Student: The target is the dipeptidylpeptidase IV N-terminal domain-containing protein of Heligmosomoides polygyrus, possibly just one domain: MLSRSMCLCRKSFAVGPTGDGTEALLAFTWNPNPKKNDFVFVYDYNLYYQADPEKPATARQLTKDGSYLLRYGVPDWLYEEEILASGDAIWWSESGNFMAYLRFDDRAVNRIYIPKYLRSSQYPLYMEIPYPKAGVEENPKAELYIHSVATHHAVVVEPPAELTAMNQSYYVFSNQWLRMPARVRRALGEERLATVWSNREQNLLYVTLCNEVDCILVNHSSRI

The starting minibinder is: SRREEKAAIFYDVARQLLAPVGVDDEDERLIDEAWQELARDSDPSFDDMFKAINEVLERIDDD

Computed backbone of the complex, before any changes:
């Protein structure tokens, strides 16, 4: 006789690179496929994949050079507040076969210092924040990746050639996976990541439809 | 306007996806219906637009 209290699938699970549940995670996302129990998380600015919540040994580190200024799957201050309006930069395909993420490289970005005042101190402390300055070409560098769960290989999604030709910063405004209708799947594959890109001045928009193999540029750009 | 730019993106993405096989009159109707509903009372985000495109693509499969 089975009762509600006998379901072993209701176990709680410790998450983190060691599996003991003491590590602070910067982001966590389940595979959205209801038939899957895998997930990704971000610890110390690096991305991890775990195949089984009950088996910490299945955790796999996907990136190695993450840091405060080189972030995988979590936005920097500018992107979180101004562009993505989200605490993470990870996008699962609906099938759960692919996961896209952004890498943010803020190492060349100019910094500002915001004073903080403590009641016990006659001097302000300063918090350093990467922030683009007017008239400077160095902005956060966002790189887009598509990760295959089947192979654990990630490919770089290149920006549209028109943006690369401008030889300046660009932004990634939006990512959303689209499921292709059956009649176009032979030509386009099963899923494509729709990405909105902009130039530095944000007066030109480009849309790409990319999978792990190739990208389609939508033949239209917004302009001002 | 920004709304007009977003409309152009919405239609162009949907049509570009169907370009390999062509866009028939029913496809055009579903695409237009989806945009009109999405933009009726608000200025949709890009995320909202792509979610609506996903729904149209699903309907296109349904006959």
């Amino acid at each position: 006789m089975l009762s509600r209290s006998m379901c072993l699938c209701r176990k709680s699970f410790a998450v983190g690179p060691t599996g003991d549940g003491t590590e602070a995670l910067l982001a966590f996302t389940w595979n959205p496929n209801p038939k899957k129990n895998d997930f990704v998380f971000v610890y110390d600015y690096n991305l991890y994949y775990q195949a089984d919540p009950e088996k910490p040994a299945t955790a796999r580190q996907l990136t190695k050079d993450g840091s405060y200024l080189l972030r995988y799957g979590v936005p920097d201050w500018l992107y979180e507040e101004e562009i993505l309006a989200s605490g993470d930069a990870i996008w699962w395909s609906e099938s759960g076969n692919f996961m896209a993420y952004l890498r943010f490289d803020d190492r060349a970005v100019n910094r500002i210092y915001i004073p903080k005042y403590l009641r016990s101190s006659q001097y302000p402390l300063y918090m350093e924040i990467p922030y683009p300055k007017a008239g400077v070409e160095e902005n956060p560098k966002a790189e887009l990746y598509i990760h295959s769960v089947a192979t654990h290989h990630a490919v770089v999604v290149e920006p549209p050639a028109e943006l690369t030709a401008m030889n300046q910063s660009y932004y990634v405004f939006s990512n959303q996976w689209l499921r292709m209708p059956a009649r176009v799947r032979r030509a386009l594959g099963e899923e494509r990541l729709a990405t909105v890109w902009s130039n530095r001045e944000q007066n030109l928009l480009y849309v790409t439809l990319c999978n792990e193999v190739d990208c389609i540029l939508v033949n239209h750009s917004s302009r001002i | 306007s920004r709304r007009e730019e977003k409309a152009a993106i919405f239609y162009d993405v949907a049509r570009q996806l169907l370009a390999p096989v062509g866009v028939d009159d029913e496809d055009e109707r579903l695409i237009d219906e989806a945009w009109q509903e999405l933009a009726r009372d608000s200025d949709p985000s890009f995320d909202d637009m792509f979610k609506a495109i996903n729904e149209v693509l699903e309907r296109i499969d349904d006959d």

Where do they meet?

Tutor: Binder residues run from 1 to 63, so every higher number is the target's. Binder helices 1 and 3 cover strands bearing hydrophobic residues such as Leu178, Val196 and Leu209. The loop after helix 1 rests on a target helix carrying Arg183 and Arg185. All structures and outcomes here are computed predictions, untested by experiment.

Student: Tell me what Glu5→Asp, Phe46→Gln and Phe50→Tyr do to predicted affinity.

Tutor: They lower it sharply. Phe46 lies against Phe173, Ser174, Val196 and Leu205, whereas Gln46 keeps only Phe173. Tyr50 retains its predecessor's partners, and Asp5 trades a salt bridge to Arg223 for hydrogen bonds to the target backbone. Lost hydrophobic contact at 46 is a likely cause. The start remains the parent sequence, the best so far, on which each candidate is built.

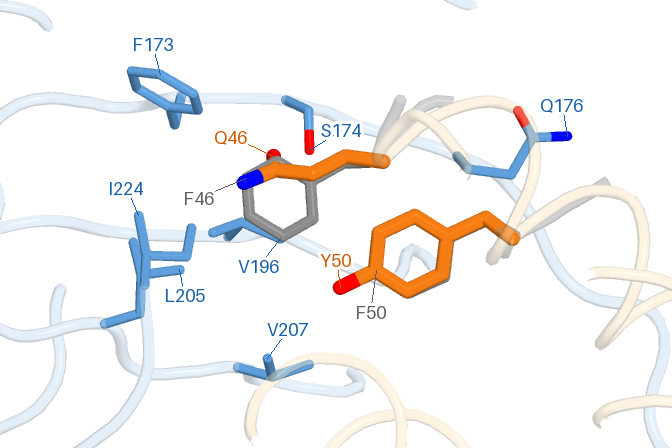
Phe50→Tyr and Phe46→Gln near Phe173 and Val196, with old side chains gray, new ones orange and target residues blue. Dashes in these pictures mark polar contacts in a single prediction; only those that persist from model to model count as bonds in the text.

Student: Does the candidate with Asp12→Gln, Leu17→Asp and Asn54→Gln show enhanced predicted affinity over the parent sequence?

Tutor: No, diminished. Leu17 touches Met180 and Leu209, but Asp17 loses Leu209, and a charge probably suits that greasy patch poorly. Gln12 still meets His220, while Gln54 keeps a hydrogen bond to the backbone of Arg179 and loses the one to Trp177.

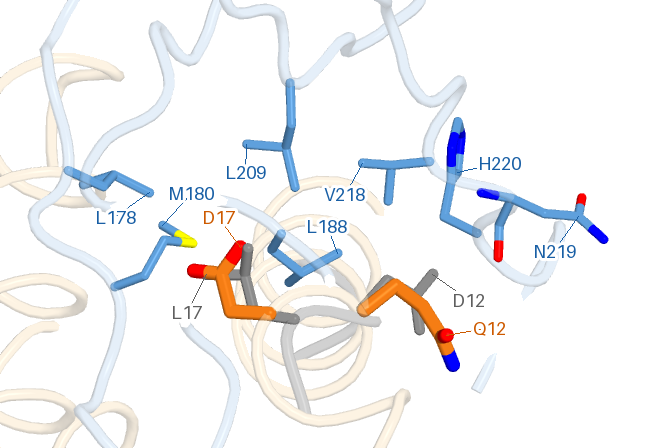
Leu17→Asp and Asp12→Gln near target Met180, Leu209 and His220.

Student: Are Asp12→Glu, Phe46→Leu and Asp47→Pro expected to weaken binding?

Tutor: Yes, they are. Leu46 holds Phe173 and Val196 but no longer reaches Leu205, and proline cannot make Asp47's hydrogen bond to Ser174. Those losses may outweigh Glu12's added contacts with Val218 and Asn219.

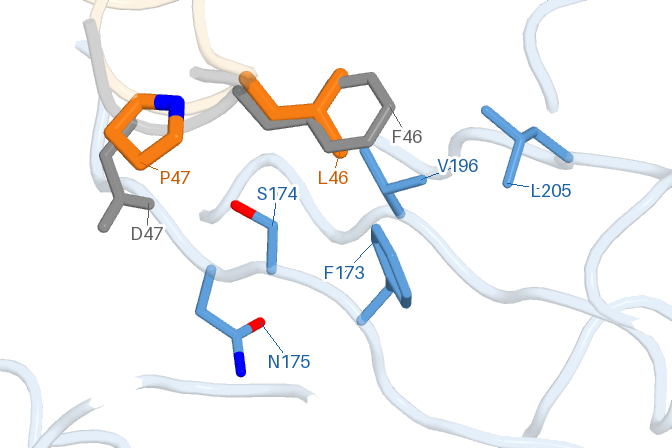
Phe46→Leu and Asp47→Pro near target Phe173, Ser174 and Leu205.

Student: With Leu17→Asp, Val21→Glu and Phe50→Ala, is predicted binding tighter or looser than for the parent sequence?

Tutor: Far looser, and the binder cannot be placed reliably, so its new contacts are unknown. Presumably, charging two hydrophobic contact residues while removing the ring that covers Ala194 and Val196 leaves too little nonpolar surface.

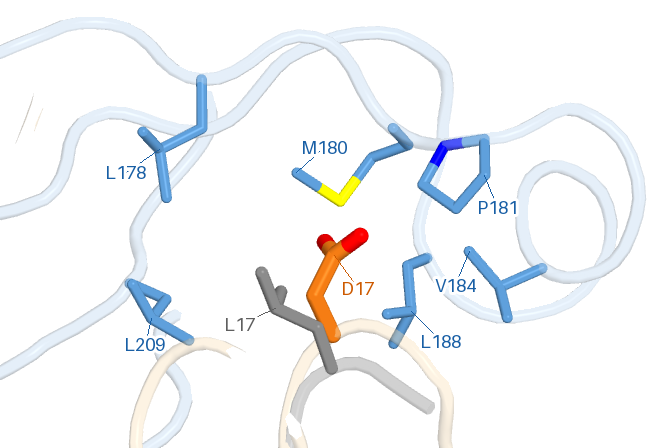
Leu17→Asp, overlaid on the parent's pose, near target Met180 and Leu209.

Student: Tell me what Gln16→Glu, Asn54→Gln and Asp61→Glu do to modelled affinity.

Tutor: They raise it. Glu16 extends beyond Ile216 to Leu209 and Val218. Gln54 lies along Leu178 and Arg179, and Glu61 preserves the salt bridge to Arg185. Nearby, Glu58 pairs with Arg179 and Ile60 meets Arg183. Broader coverage may explain the gain, though no replacement is isolated, and Gln54 also appears in an earlier losing candidate. All three enter the parent sequence.

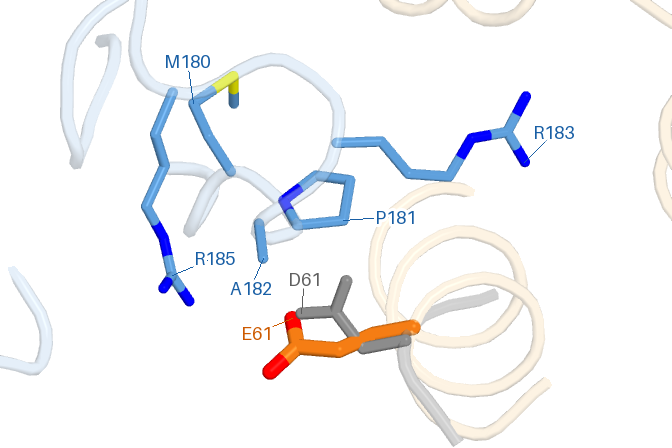
Asp61→Glu near target Pro181, Ala182 and Arg185.

Student: Is computed affinity enhanced by Glu5→Ile, Asp27→Glu and Gln54→Asp?

Tutor: No, greatly diminished. The shorter Asp54 only grazes Leu178 and Arg179, losing the hydrogen bond to the target backbone. Ile5 keeps Ile224 but gives up Leu205, while Glu27 still pairs with Arg183. The losses at 54 and 5 seem the likelier causes.

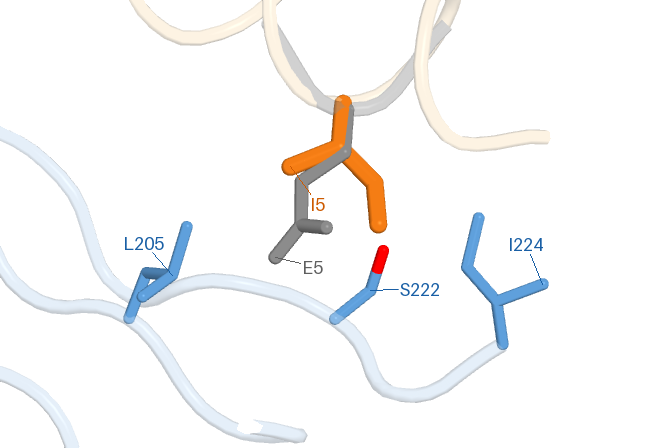
Glu5→Ile near target Leu205, Ser222 and Ile224.

Student: Do Glu16→Ala, Pro20→Arg and Asp27→Gln weaken predicted binding?

Tutor: Yes, they do. Ala16 retains only Val218, Arg20 abandons proline's seat on Ala187 and Leu188, and neutral Gln27 cannot form the salt bridge to Arg183. Any of these could contribute.

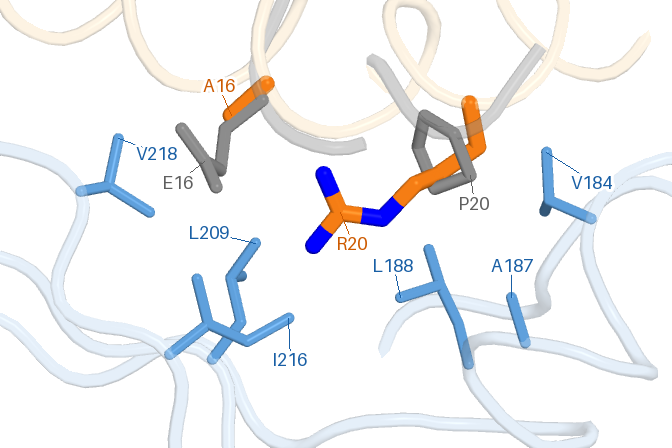
Glu16→Ala and Pro20→Arg near target Ala187, Leu188 and Val218.

Student: Is the candidate with Leu17→Lys, Leu18→Trp and Glu61→Gln modelled as a tighter or a looser binder?

Tutor: Much looser. Lysine at 17 loses Leu209, as aspartate does, suggesting that neither charge suits this patch. Trp18 adds bulk but merely brushes Arg183, and Gln61 forfeits the salt bridge to Arg185.

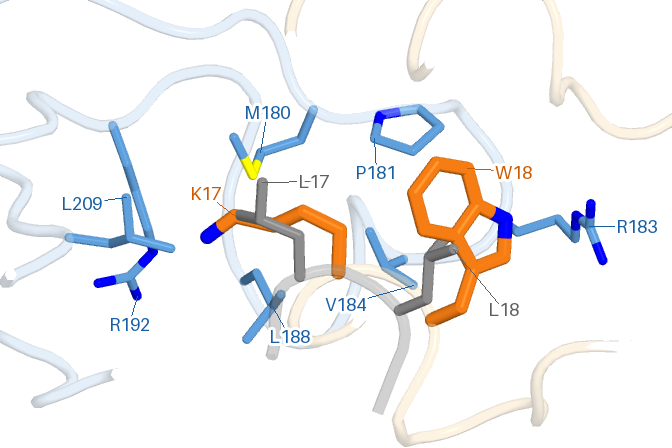
Leu17→Lys and Leu18→Trp near target Met180, Arg183 and Leu209.

Student: Tell me what Ala8→Trp, Val13→Lys and Val21→Trp do to expected affinity.

Tutor: They lower it greatly. Val13 sits against Val207 and Val218, while Lys13 keeps only Val207, and its neighbours Glu16 and Leu17 shed contacts too. Trp8 loses alanine's contact with Arg223, and Trp21 shifts from Arg183 toward Ala187 and Leu188. Added charge and bulk probably unsettle helix 1.

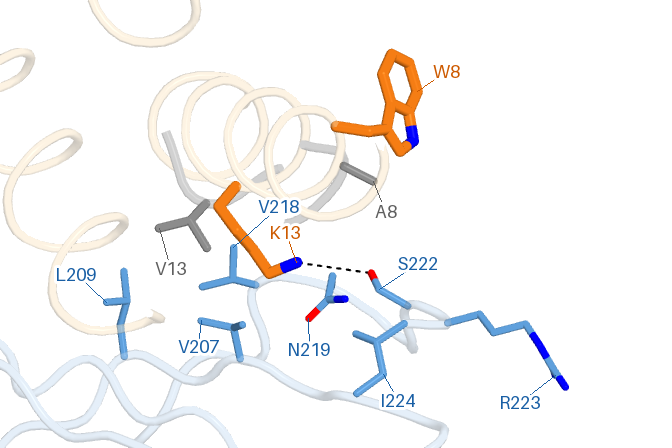
Val13→Lys and Ala8→Trp near target Val207, Val218 and Arg223.

Student: Do Ile9→Phe, Asp12→Glu and Gln54→Met enhance predicted affinity over the parent sequence?

Tutor: No, they diminish it markedly. Met54 still touches Leu178 but has no side-chain amide to bond with the backbone of Arg179. As with Asp54, that missing bond may matter. However, Phe9 also moves from Leu205 to Val207 and His220, and Val13 loses Val207. Glu12 stays peripheral.

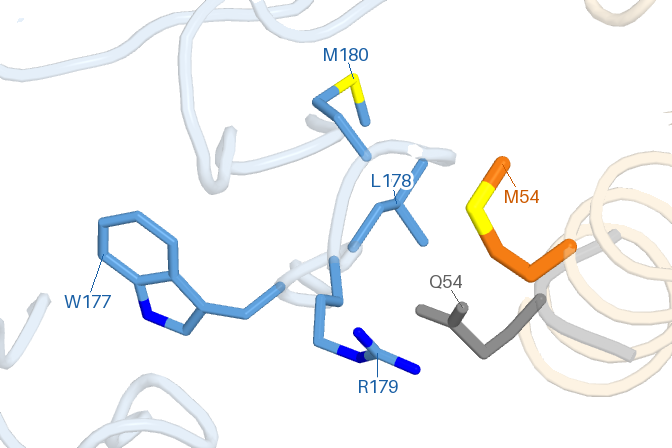
Gln54→Met near target Leu178 and Arg179.

Student: Are Asp27→Trp, Leu57→Ile and Glu61→Val predicted to weaken binding?

Tutor: No, modelled binding looks about the same, and the parent sequence stays. The salt bridges from 27 to Arg183 and from 61 to Arg185 disappear. Ile57 keeps Pro181, and Val61 touches Pro181 and Arg183, hydrogen bonding to the latter through its backbone. Those bridges appear dispensable, or at least replaceable by other contacts.

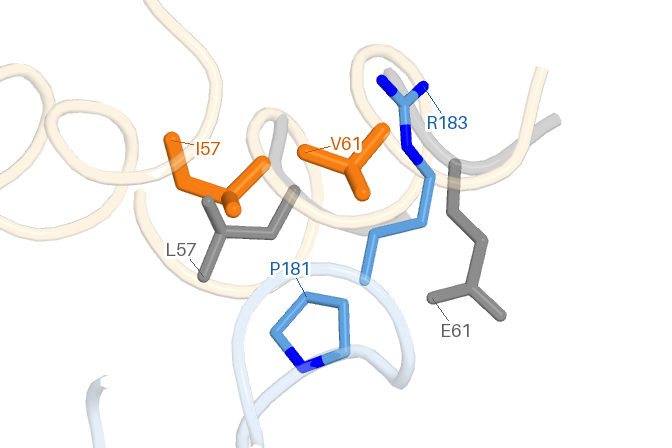
Glu61→Val and Leu57→Ile near target Pro181 and Arg183, with the parent overlaid on the candidate's pose.

Student: Do Glu16→Ile, Phe50→Thr and Glu61→Gly make computed binding tighter or looser?

Tutor: Looser. Small, polar Thr50 touches Gln176 and Leu178 but leaves Ala194 and Val196, probably underfilling the ring's space. Ile16 also loses Leu209, and Gly61 has no side chain to offer Arg185.

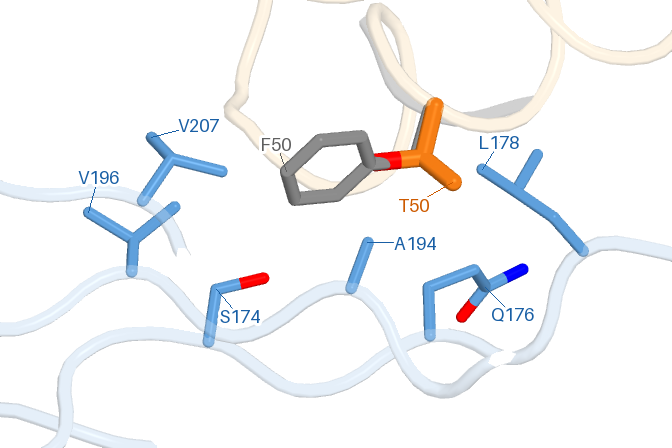
Phe50→Thr near target Gln176, Ala194 and Val196.

Student: Tell me what Glu5→Gln, Val21→Phe and Val56→Gly do to predicted affinity.

Tutor: They lower it. Phe21 gains Ala187 as Pro20 loses it, and Gln5 leaves Leu205 and scarcely reaches Ile224. Position 56 has no stable target contact either way, but glycine may destabilize helix 3, a cost that contacts would not reveal.

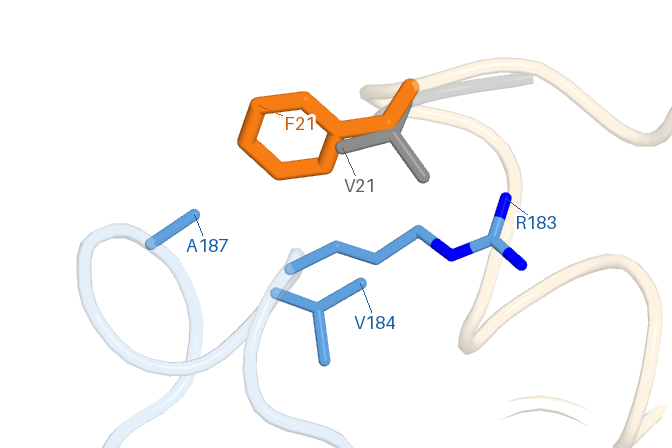
Val21→Phe near target Arg183, Val184 and Ala187.

Student: Does the candidate with Lys6→Leu, Ile9→Ala and Phe50→Leu show enhanced modelled affinity?

Tutor: Yes, enhanced, and it becomes the parent sequence. Leu50 keeps Gln176, Ala194 and Val196 and adds Ser174 and Asn175, while Ile53 and Leu57 settle onto Leu178. A smaller but still hydrophobic side chain may let helix 3 sit closer. Position 6 still lacks a steady partner and Ala9 only skims Leu205 and His220, yet either replacement could help indirectly.

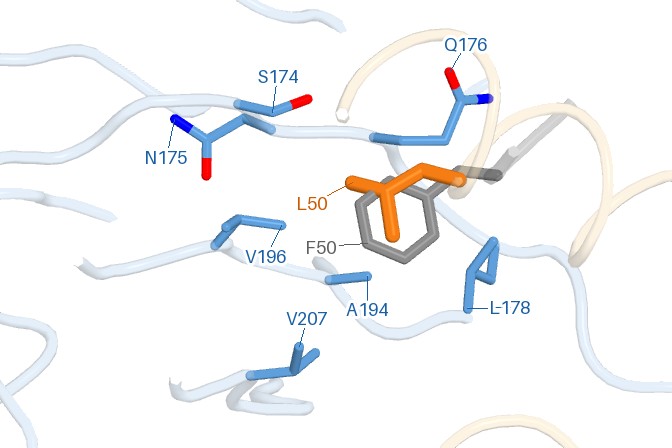
Phe50→Leu near target Ser174, Asn175, Gln176 and Val196.

Student: Do Val13→Gln, Val21→Phe and Lys51→Arg weaken expected binding?

Tutor: Yes, severely. Gln13 loses Val207, again suggesting that polar side chains fit poorly there. Phe21 keeps valine's partners, but Pro20 comes off Ala187 and Leu188, perhaps crowded by the ring. Arg51 loses lysine's faint contact with Gln176, and binder Glu58 ends up near target Glu94, a possible repulsion.

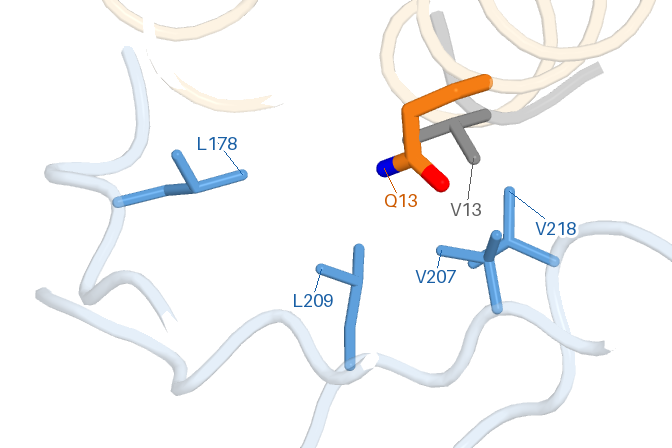
Val13→Gln near target Val207, Leu209 and Val218.

Student: Relative to the parent sequence, is the candidate with Ile53→Thr, Leu57→Phe and Glu61→Pro predicted to be a tighter or a looser binder?

Tutor: Far looser. Thr53 hardly reaches Leu178, although Phe57 keeps both Leu178 and Pro181. Pro61 loses glutamate's contacts with Pro181, Ala182 and Arg185. Since a candidate with valine there holds level, the cause probably goes beyond the salt bridge, perhaps to a distorted helix end or poorer cover of Leu178.

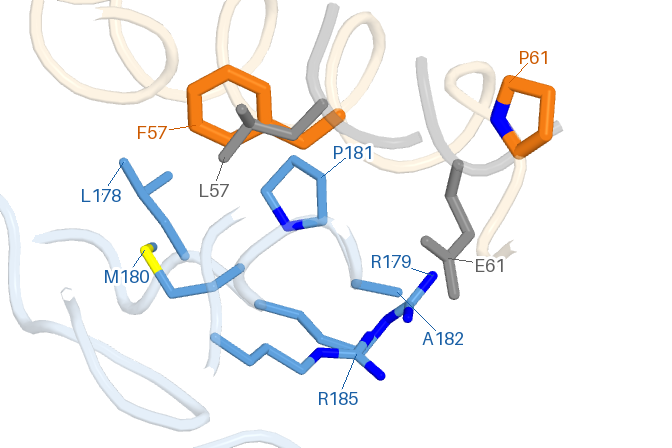
Leu57→Phe and Glu61→Pro near target Leu178, Pro181 and Arg185.

Student: Which design comes out best overall?

Tutor: The one carrying Lys6→Leu, Ile9→Ala, Gln16→Glu, Phe50→Leu, Asn54→Gln and Asp61→Glu. It is predicted to bind better than the start, with a confidently modelled interface. Its sequence is: SRREELAAAFYDVARELLAPVGVDDEDERLIDEAWQELARDSDPSFDDMLKAIQEVLERIEDD

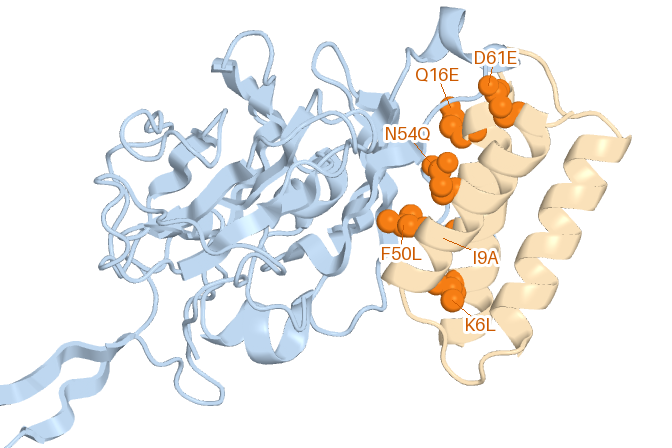
The whole final complex, with the target pale blue, the binder pale orange and side chains that differ from the start as orange spheres.

Student: What does this target want from a binder?

Tutor: Replacements come in groups here, so each position's preference is an inference. The predictions favor a hydrophobic face over the target's strands: Val13 on Val207 and Val218, Leu17 on Met180 and Leu209, and an aromatic Phe46 spanning Phe173, Val196 and Leu205. A medium-sized hydrophobic residue suits 50, with Ile53 and Leu57 covering Leu178, and compact Pro20 and Val21 suit the target helix.

Around that face, they favor a long side chain such as glutamate at 16, an amide at 54 that bonds to the backbone of Arg179, and Asp47 bonding to Ser174. Acids at 27 and 61 complement Arg183 and Arg185 but seem negotiable. They disfavor charged or polar residues at 13 and 17, smaller ones at 46, very small ones at 50, bulky ones at 20 and 21, and glycine or proline in helix 3.